Design review: a minibinder against a Marchantia SKP1 protein

The binder covers a mostly helical surface of the SKP1 component POZ domain-containing protein from Marchantia polymorpha. One target helix presents a nonpolar strip of isoleucine and methionine, bordered by threonine, serine and basic side chains. A glutamine-bearing stretch and a loop tyrosine lie alongside. The 68-residue minibinder meets this surface with two helices and their adjoining loops.

Target sequence: MDRKAADNNKTMDAEMKVNMVRLMSSDGEIFELEEEAASQSQAIKSLIETLGTDEPIQLPYVSRKILATMVRICKSKLESQNLLKRSNQKS

Starting binder: SFDNEAILRTLREDKDAFTKREDFIILARLFDFEVKERDGNAYFEIRVGGRRYAIMFRNKRVEIYEIN

Every structure and binding effect described here is computed, not measured. Each mutant is built on the baseline, the best design up to that point, and compared with it.

1. Ser1→Asn changes the binder's first residue, which shares a backbone hydrogen bond with target Gln40. The predicted effect is a probable wash, and the baseline stands. Asn1 keeps that bond and adds one from its backbone to target Lys77. Neither uses its side chain, which may explain the indifference.

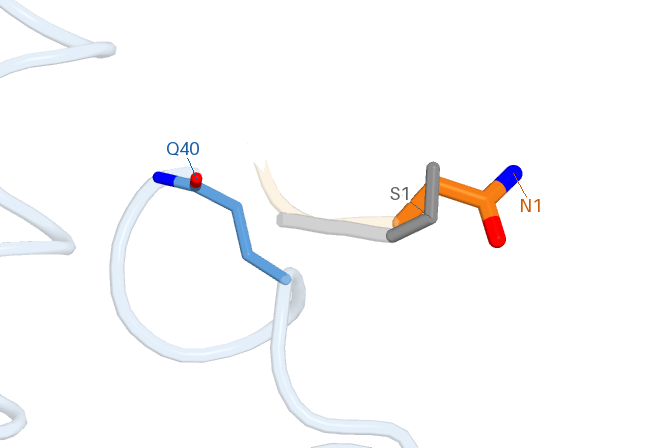
Ser1→Asn beside target Gln40, with the old side chain gray, the new one orange and the target blue. Only one of the repeated predictions is pictured each time, with dashes for its possible hydrogen bonds; the description keeps to bonds found in a majority of the models.

2. Thr10→Ile alters a residue in the binder's first helix that rests against target Ile73. This mutant is predicted to gain affinity and becomes the baseline. Ile10 touches both Ile73 and Arg72 of the target, and binder Glu13 gains a salt bridge to Arg72, while Ser1 loses its bond to target Gln40. The larger, nonpolar side chain probably covers Ile73 and the aliphatic stem of Arg72 better than threonine can.

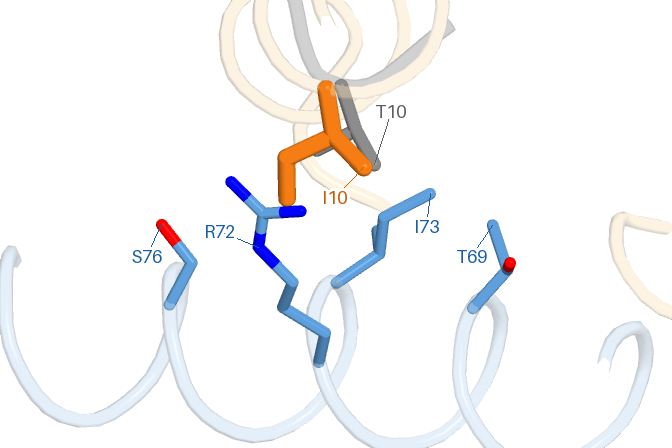
Thr10→Ile among target Thr69, Arg72, Ile73 and Ser76.

3. Leu11→Gln replaces a first-helix leucine that only grazes target Thr69. The prediction classes the swap as affinity-reducing, so leucine stays. Gln11 makes no lasting target contact, and binder Phe2 loses touch with target Met70. The leucine may help hold the binder's own shape, a job less suited to a polar amide.

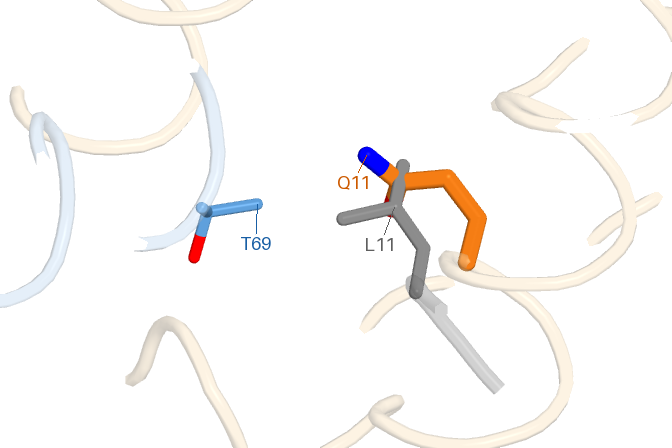
Leu11→Gln near target Thr69.

4. Phe2→Arg and Asp32→Gly change two binder loops. Phe2 lies against target Gln40, Ser41, Met70, Ile73 and Cys74; Asp32 touches target Ser41 and Gln42 and hydrogen-bonds to the latter's backbone. With both swaps, affinity is expected to increase, and the pair is carried forward. Neither new residue holds a steady target contact. Instead, binder Ala6 meets target Lys77, binder Phe31 meets Ser41, and the backbone of binder Asp16 bonds to Lys65. Binder Phe18 and Leu30 lose target Thr69 and Ile44, respectively. The binder seems to settle differently, though neither swap can be credited alone.

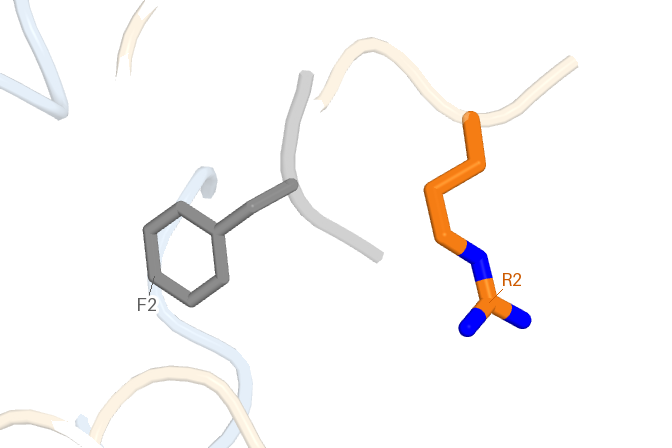
Phe2→Arg, with the old binder laid onto the new pose and no target residue close enough to draw.

5. Asp16→Gln removes a charge from a first-helix residue whose backbone bonds to target Lys65. Computationally, the mutant binds comparably to the baseline and is set aside. Gln16 makes the same bond, which presumably depends little on the side chain.

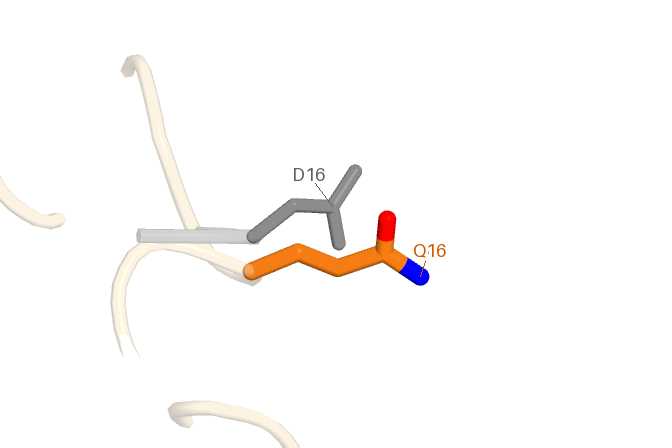
Asp16→Gln, with no target residue in view.

6. Asn59→Asp adds a charge to a binder loop that has no stable contact with the target. The modelled result is a probable wash, and Asn59 stays. Aspartate finds no partner either, so the charge probably has little to act on.

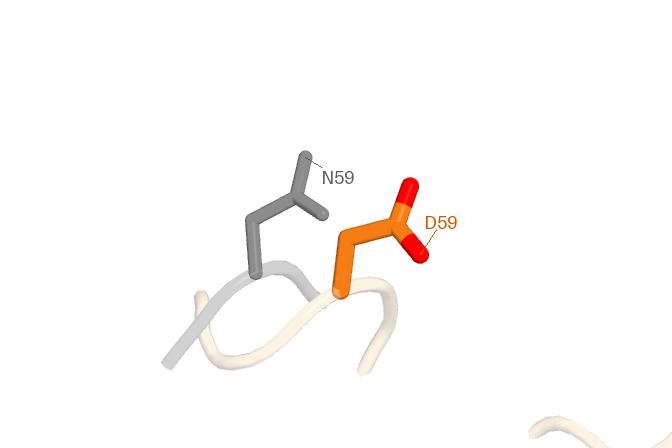
Asn59→Asp, with no target residue near enough to show.

7. Arg9→Gln and Asp23→Lys alter both binder helices. Arg9 hydrogen-bonds to target Ser76, and Asp23 sits against target Ile66. This mutant is predicted to lose a great deal of affinity and is dropped. It cannot be placed reliably on the target, so its contacts are unknown. Lys23 might be repelled by nearby target Lys65, but the effects of the two swaps cannot be separated.

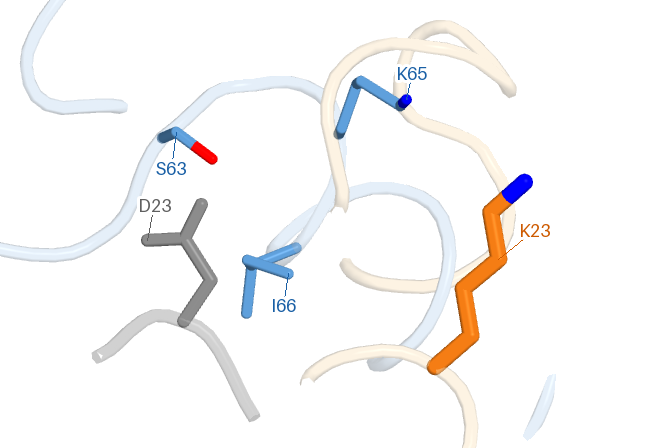
Asp23→Lys near target Ser63, Lys65 and Ile66, with the mutant laid onto the earlier design's pose.

8. Asp14→Glu lengthens a first-helix side chain that forms a salt bridge with target Arg72. The swap is computed to be affinity-enhancing and joins the baseline. Glu14 keeps the bridge while also touching and hydrogen-bonding to target Thr69. Binder Phe18 regains Thr69, although binder Ile7 loses target Ile73. The extra methylene likely lets one carboxylate reach both polar partners.

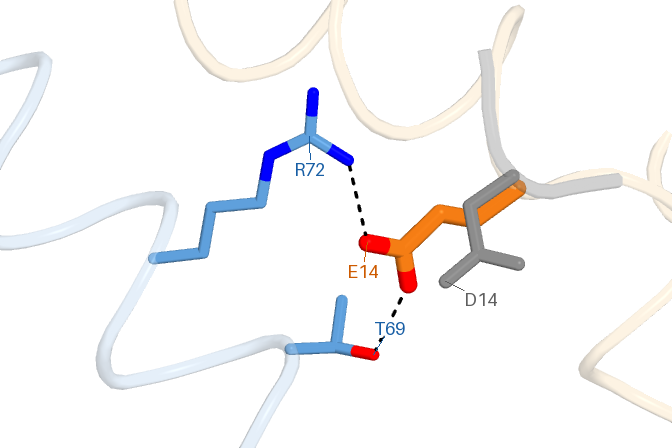
Asp14→Glu with target Thr69 and Arg72.

9. Gly50→Asp puts a side chain on a binder loop position that does not engage the target. With this swap, predicted affinity stays put, and glycine is retained. Asp50 is also unengaged. Binder Arg2 picks up target Leu84 and binder Leu30 picks up Val62, but these added contacts apparently count for little.

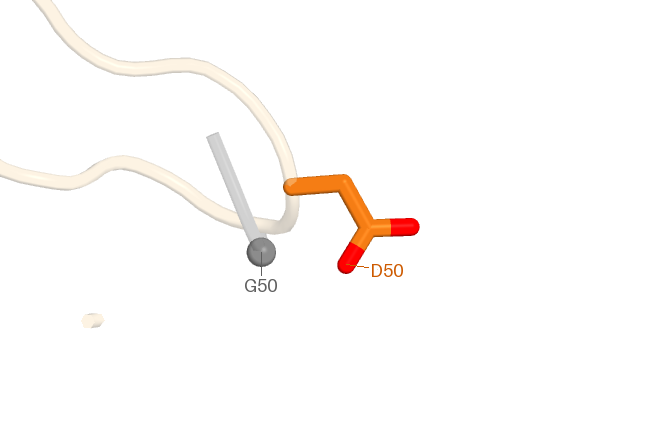
Gly50→Asp, with no target residue within drawing range.

10. Glu22→Arg reverses a charge in the binder's second helix, at a position with no persistent target contact. The mutant is modelled to bind about as well as the baseline, which is kept. Arg22 gains no partner, suggesting that this charge matters little when changed alone.

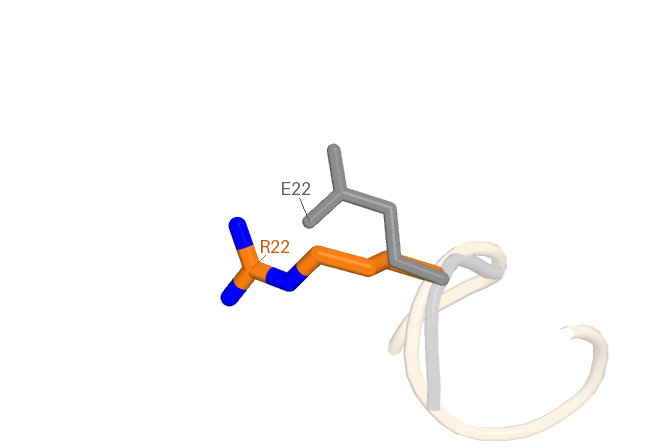
Glu22→Arg, with no target residue close enough to appear.

11. Arg9→Thr shortens the binder side chain that hydrogen-bonds to target Ser76. The prediction is a probable wash, and Arg9 remains. Thr9 has no steady hold on the target, while binder Leu27 gains contact with target Ile73. The Ser76 bond appears dispensable here, or else the new contact offsets its loss.

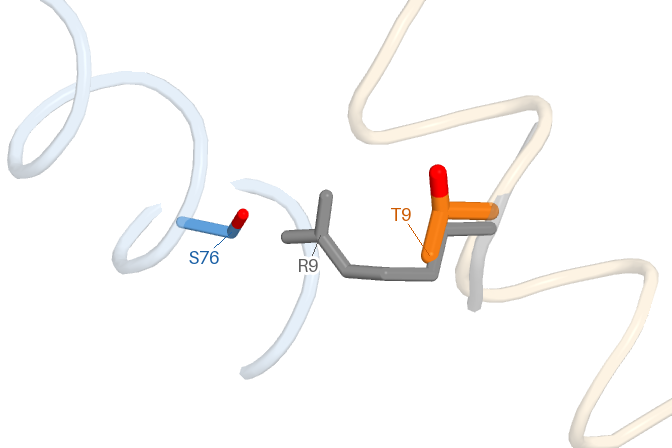
Arg9→Thr beside target Ser76.

12. Leu27→Ile moves the branch point of a second-helix side chain nestled against target Ile66, Thr69 and Met70. The mutant is expected to keep the baseline's affinity and is not adopted. Ile27 touches the same residues, so the nonpolar strip seems to accept either shape at this size.

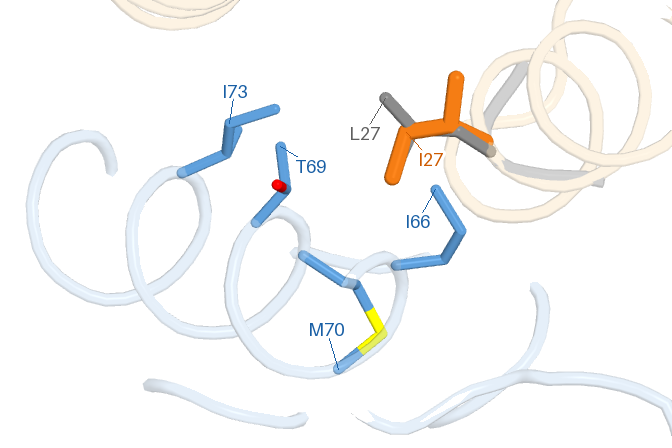
Leu27→Ile facing target Ile66, Thr69, Met70 and Ile73.

13. Leu27→Ala trims that same side chain, with its contacts to target Ile66, Thr69 and Met70, to a methyl group. The prediction classes it as strongly affinity-reducing, and leucine stays. Ala27 only brushes Ile66 and Met70. Binder Ala17 takes over from Phe18 at target Thr69, and binder Leu30 reaches target Ala43. Since isoleucine is tolerated, the likely cause is lost nonpolar bulk in the middle of the interface.

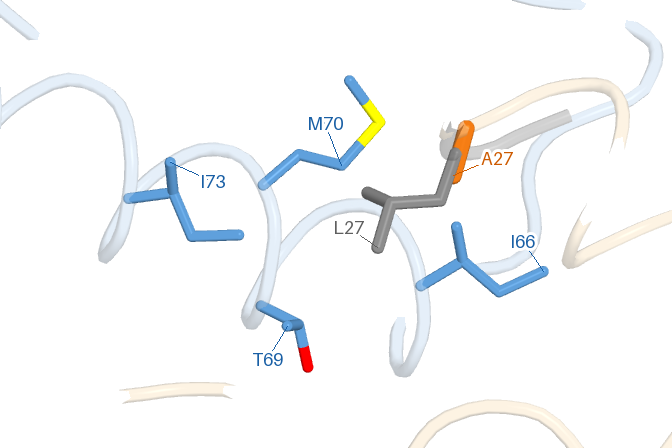
Leu27→Ala facing target Ile66, Thr69, Met70 and Ile73.

14. Glu14→Asp comes with Glu22→Arg. Binder Glu14 engages target Thr69 and Arg72, whereas Glu22 has no regular target partner. With these swaps, affinity is expected to decrease sharply, and both are discarded. No dependable bound arrangement emerges. Shortening residue 14 plausibly costs the Thr69 bond, but earlier baselines carry Asp14 and Arg22 alone is neutral, so the known contacts do not explain the size of the drop.

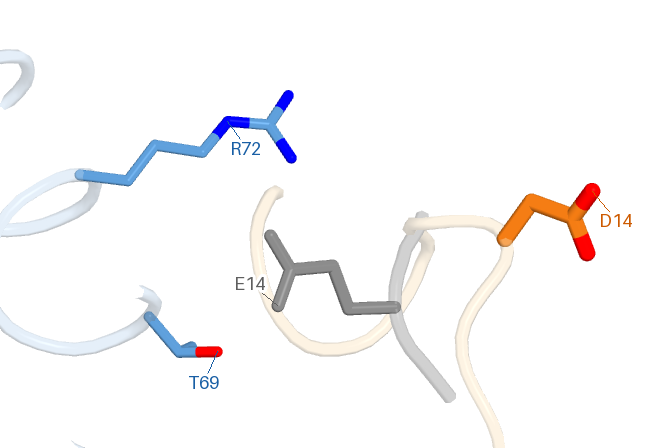
Glu14→Asp by target Thr69 and Arg72, with the mutant superimposed on the earlier design's pose.

15. Ile26→Val shrinks a second-helix residue that leans on target Tyr61. Computationally, this binder performs comparably to the baseline, which keeps Ile26. Val26 still reaches the tyrosine, so the missing carbon probably contributes little.

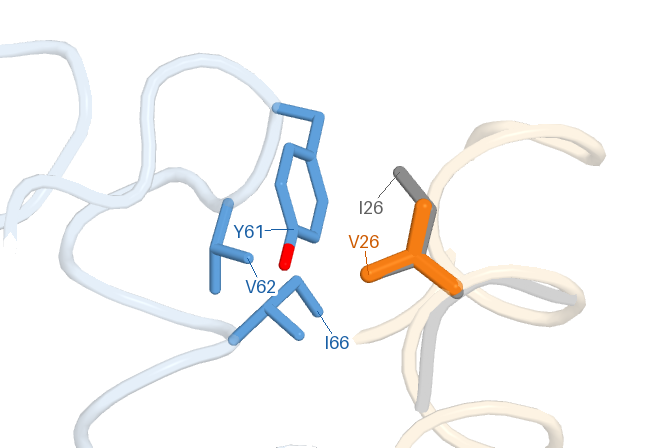
Ile26→Val near target Tyr61, Val62 and Ile66.

16. Asp3→Ala and Ala6→Ile make the binder's N-terminal region more nonpolar. Asp3, in the opening loop, skims target Lys77, and Ala6, in the first helix, fits against target Ser76 and Lys77. The predicted effect is a probable impairment, and neither swap is kept. Ala3 now rests on Lys77 and Ile6 retains both neighbours, but binder Arg9 loses its bond to Ser76. Isoleucine may crowd this spot, though the pairing leaves that uncertain.

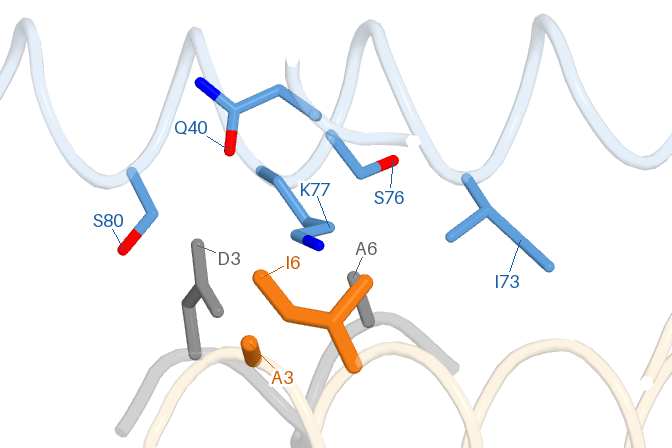
Ala6→Ile and Asp3→Ala among target Gln40, Ile73, Ser76, Lys77 and Ser80.

17. Glu22→Arg and Ile26→Ala both fall in the binder's second helix, where Glu22 is unengaged and Ile26 contacts target Tyr61. The mutant is predicted to match the baseline's affinity and is not carried forward. Ala26 hardly reaches Tyr61, but binder Leu27 gains target Ile73, and binder Leu30 gains Ile44 and Val62. Either the tyrosine contact is minor or these neighbours compensate.

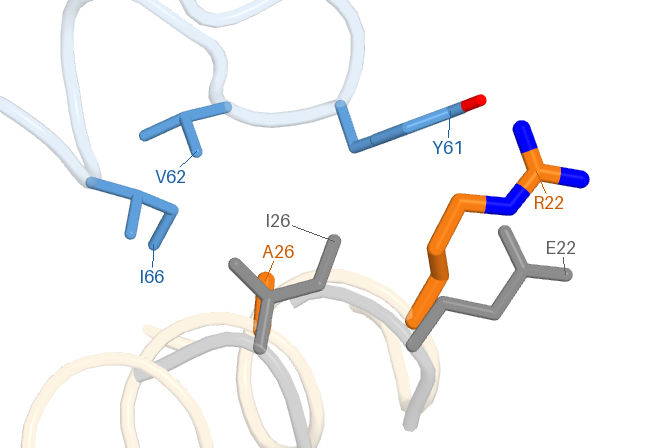
Ile26→Ala and Glu22→Arg with target Tyr61, Val62 and Ile66.

18. Asp3→Ser neutralizes the binder loop residue that lightly touches target Lys77. The swap is computed to be affinity-neutral, leaving the baseline unchanged. Ser3 makes the same glancing contact, which suggests that a negative charge here gains little from the lysine.

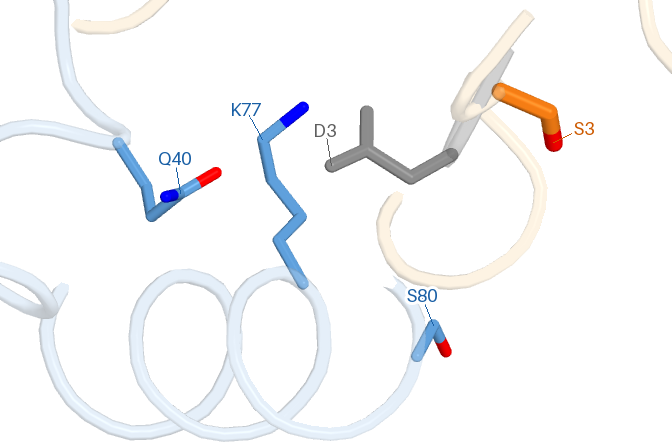
Asp3→Ser near target Gln40, Lys77 and Ser80.

19. Ala6→Ile is paired with Arg58→Thr. Binder Ala6 sits against target Ser76 and Lys77, while Arg58, on the binder's third strand, has no lasting target contact. With this pair, affinity is expected to decrease, and the baseline holds. Ile6 keeps both neighbours, Thr58 finds none on the target, and binder Arg9 again loses Ser76. Two setbacks sharing Ile6 point to its bulk, although it is never tested alone. The lost bond is unlikely to be the whole cause, since Arg9→Thr gives it up without penalty.

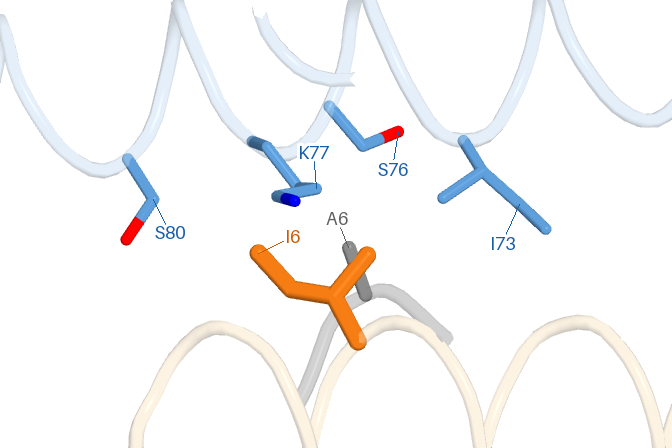
Ala6→Ile among target Ile73, Ser76, Lys77 and Ser80.

The best design overall is mutant 8, which carries Phe2→Arg, Thr10→Ile, Asp14→Glu and Asp32→Gly. It is predicted to bind far better than the starting binder, and its interface is modelled with confidence.

Final binder: SRDNEAILRILREEKDAFTKREDFIILARLFGFEVKERDGNAYFEIRVGGRRYAIMFRNKRVEIYEIN

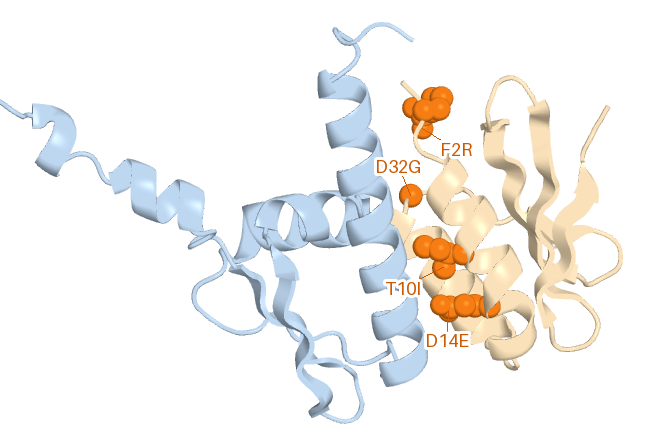
The whole final complex, with the target pale blue, the binder pale orange and the side chains that differ from the start as orange spheres.

The predictions favor a binder that covers the target's nonpolar strip with substantial hydrophobic side chains. Binder position 27 needs the bulk of leucine or isoleucine against target Ile66, Thr69 and Met70, and position 10 does better with isoleucine than threonine against Arg72 and Ile73. Binder Phe18, Leu30 and Phe31 complete the cover, with the Leu30 backbone bonding to target Ser41, Gln42 and Ala43, though no swap tests these three. Along the polar border, the preferred residue at binder position 14 is glutamate, long enough to reach target Thr69 while sharing Arg72 with binder Glu13. Binder Arg2 and Gly32 are favored as a pair, despite having no steady contacts of their own.

Binder positions 1, 3, 9, 16, 22, 26, 50 and 59 accept the single swaps tried without predicted gain. The predictions argue against cutting Leu27 to alanine, replacing Leu11 with glutamine and, probably, putting a bulky residue at position 6. They also strongly disfavor two combinations: Gln9 with Lys23, and Asp14 with Arg22.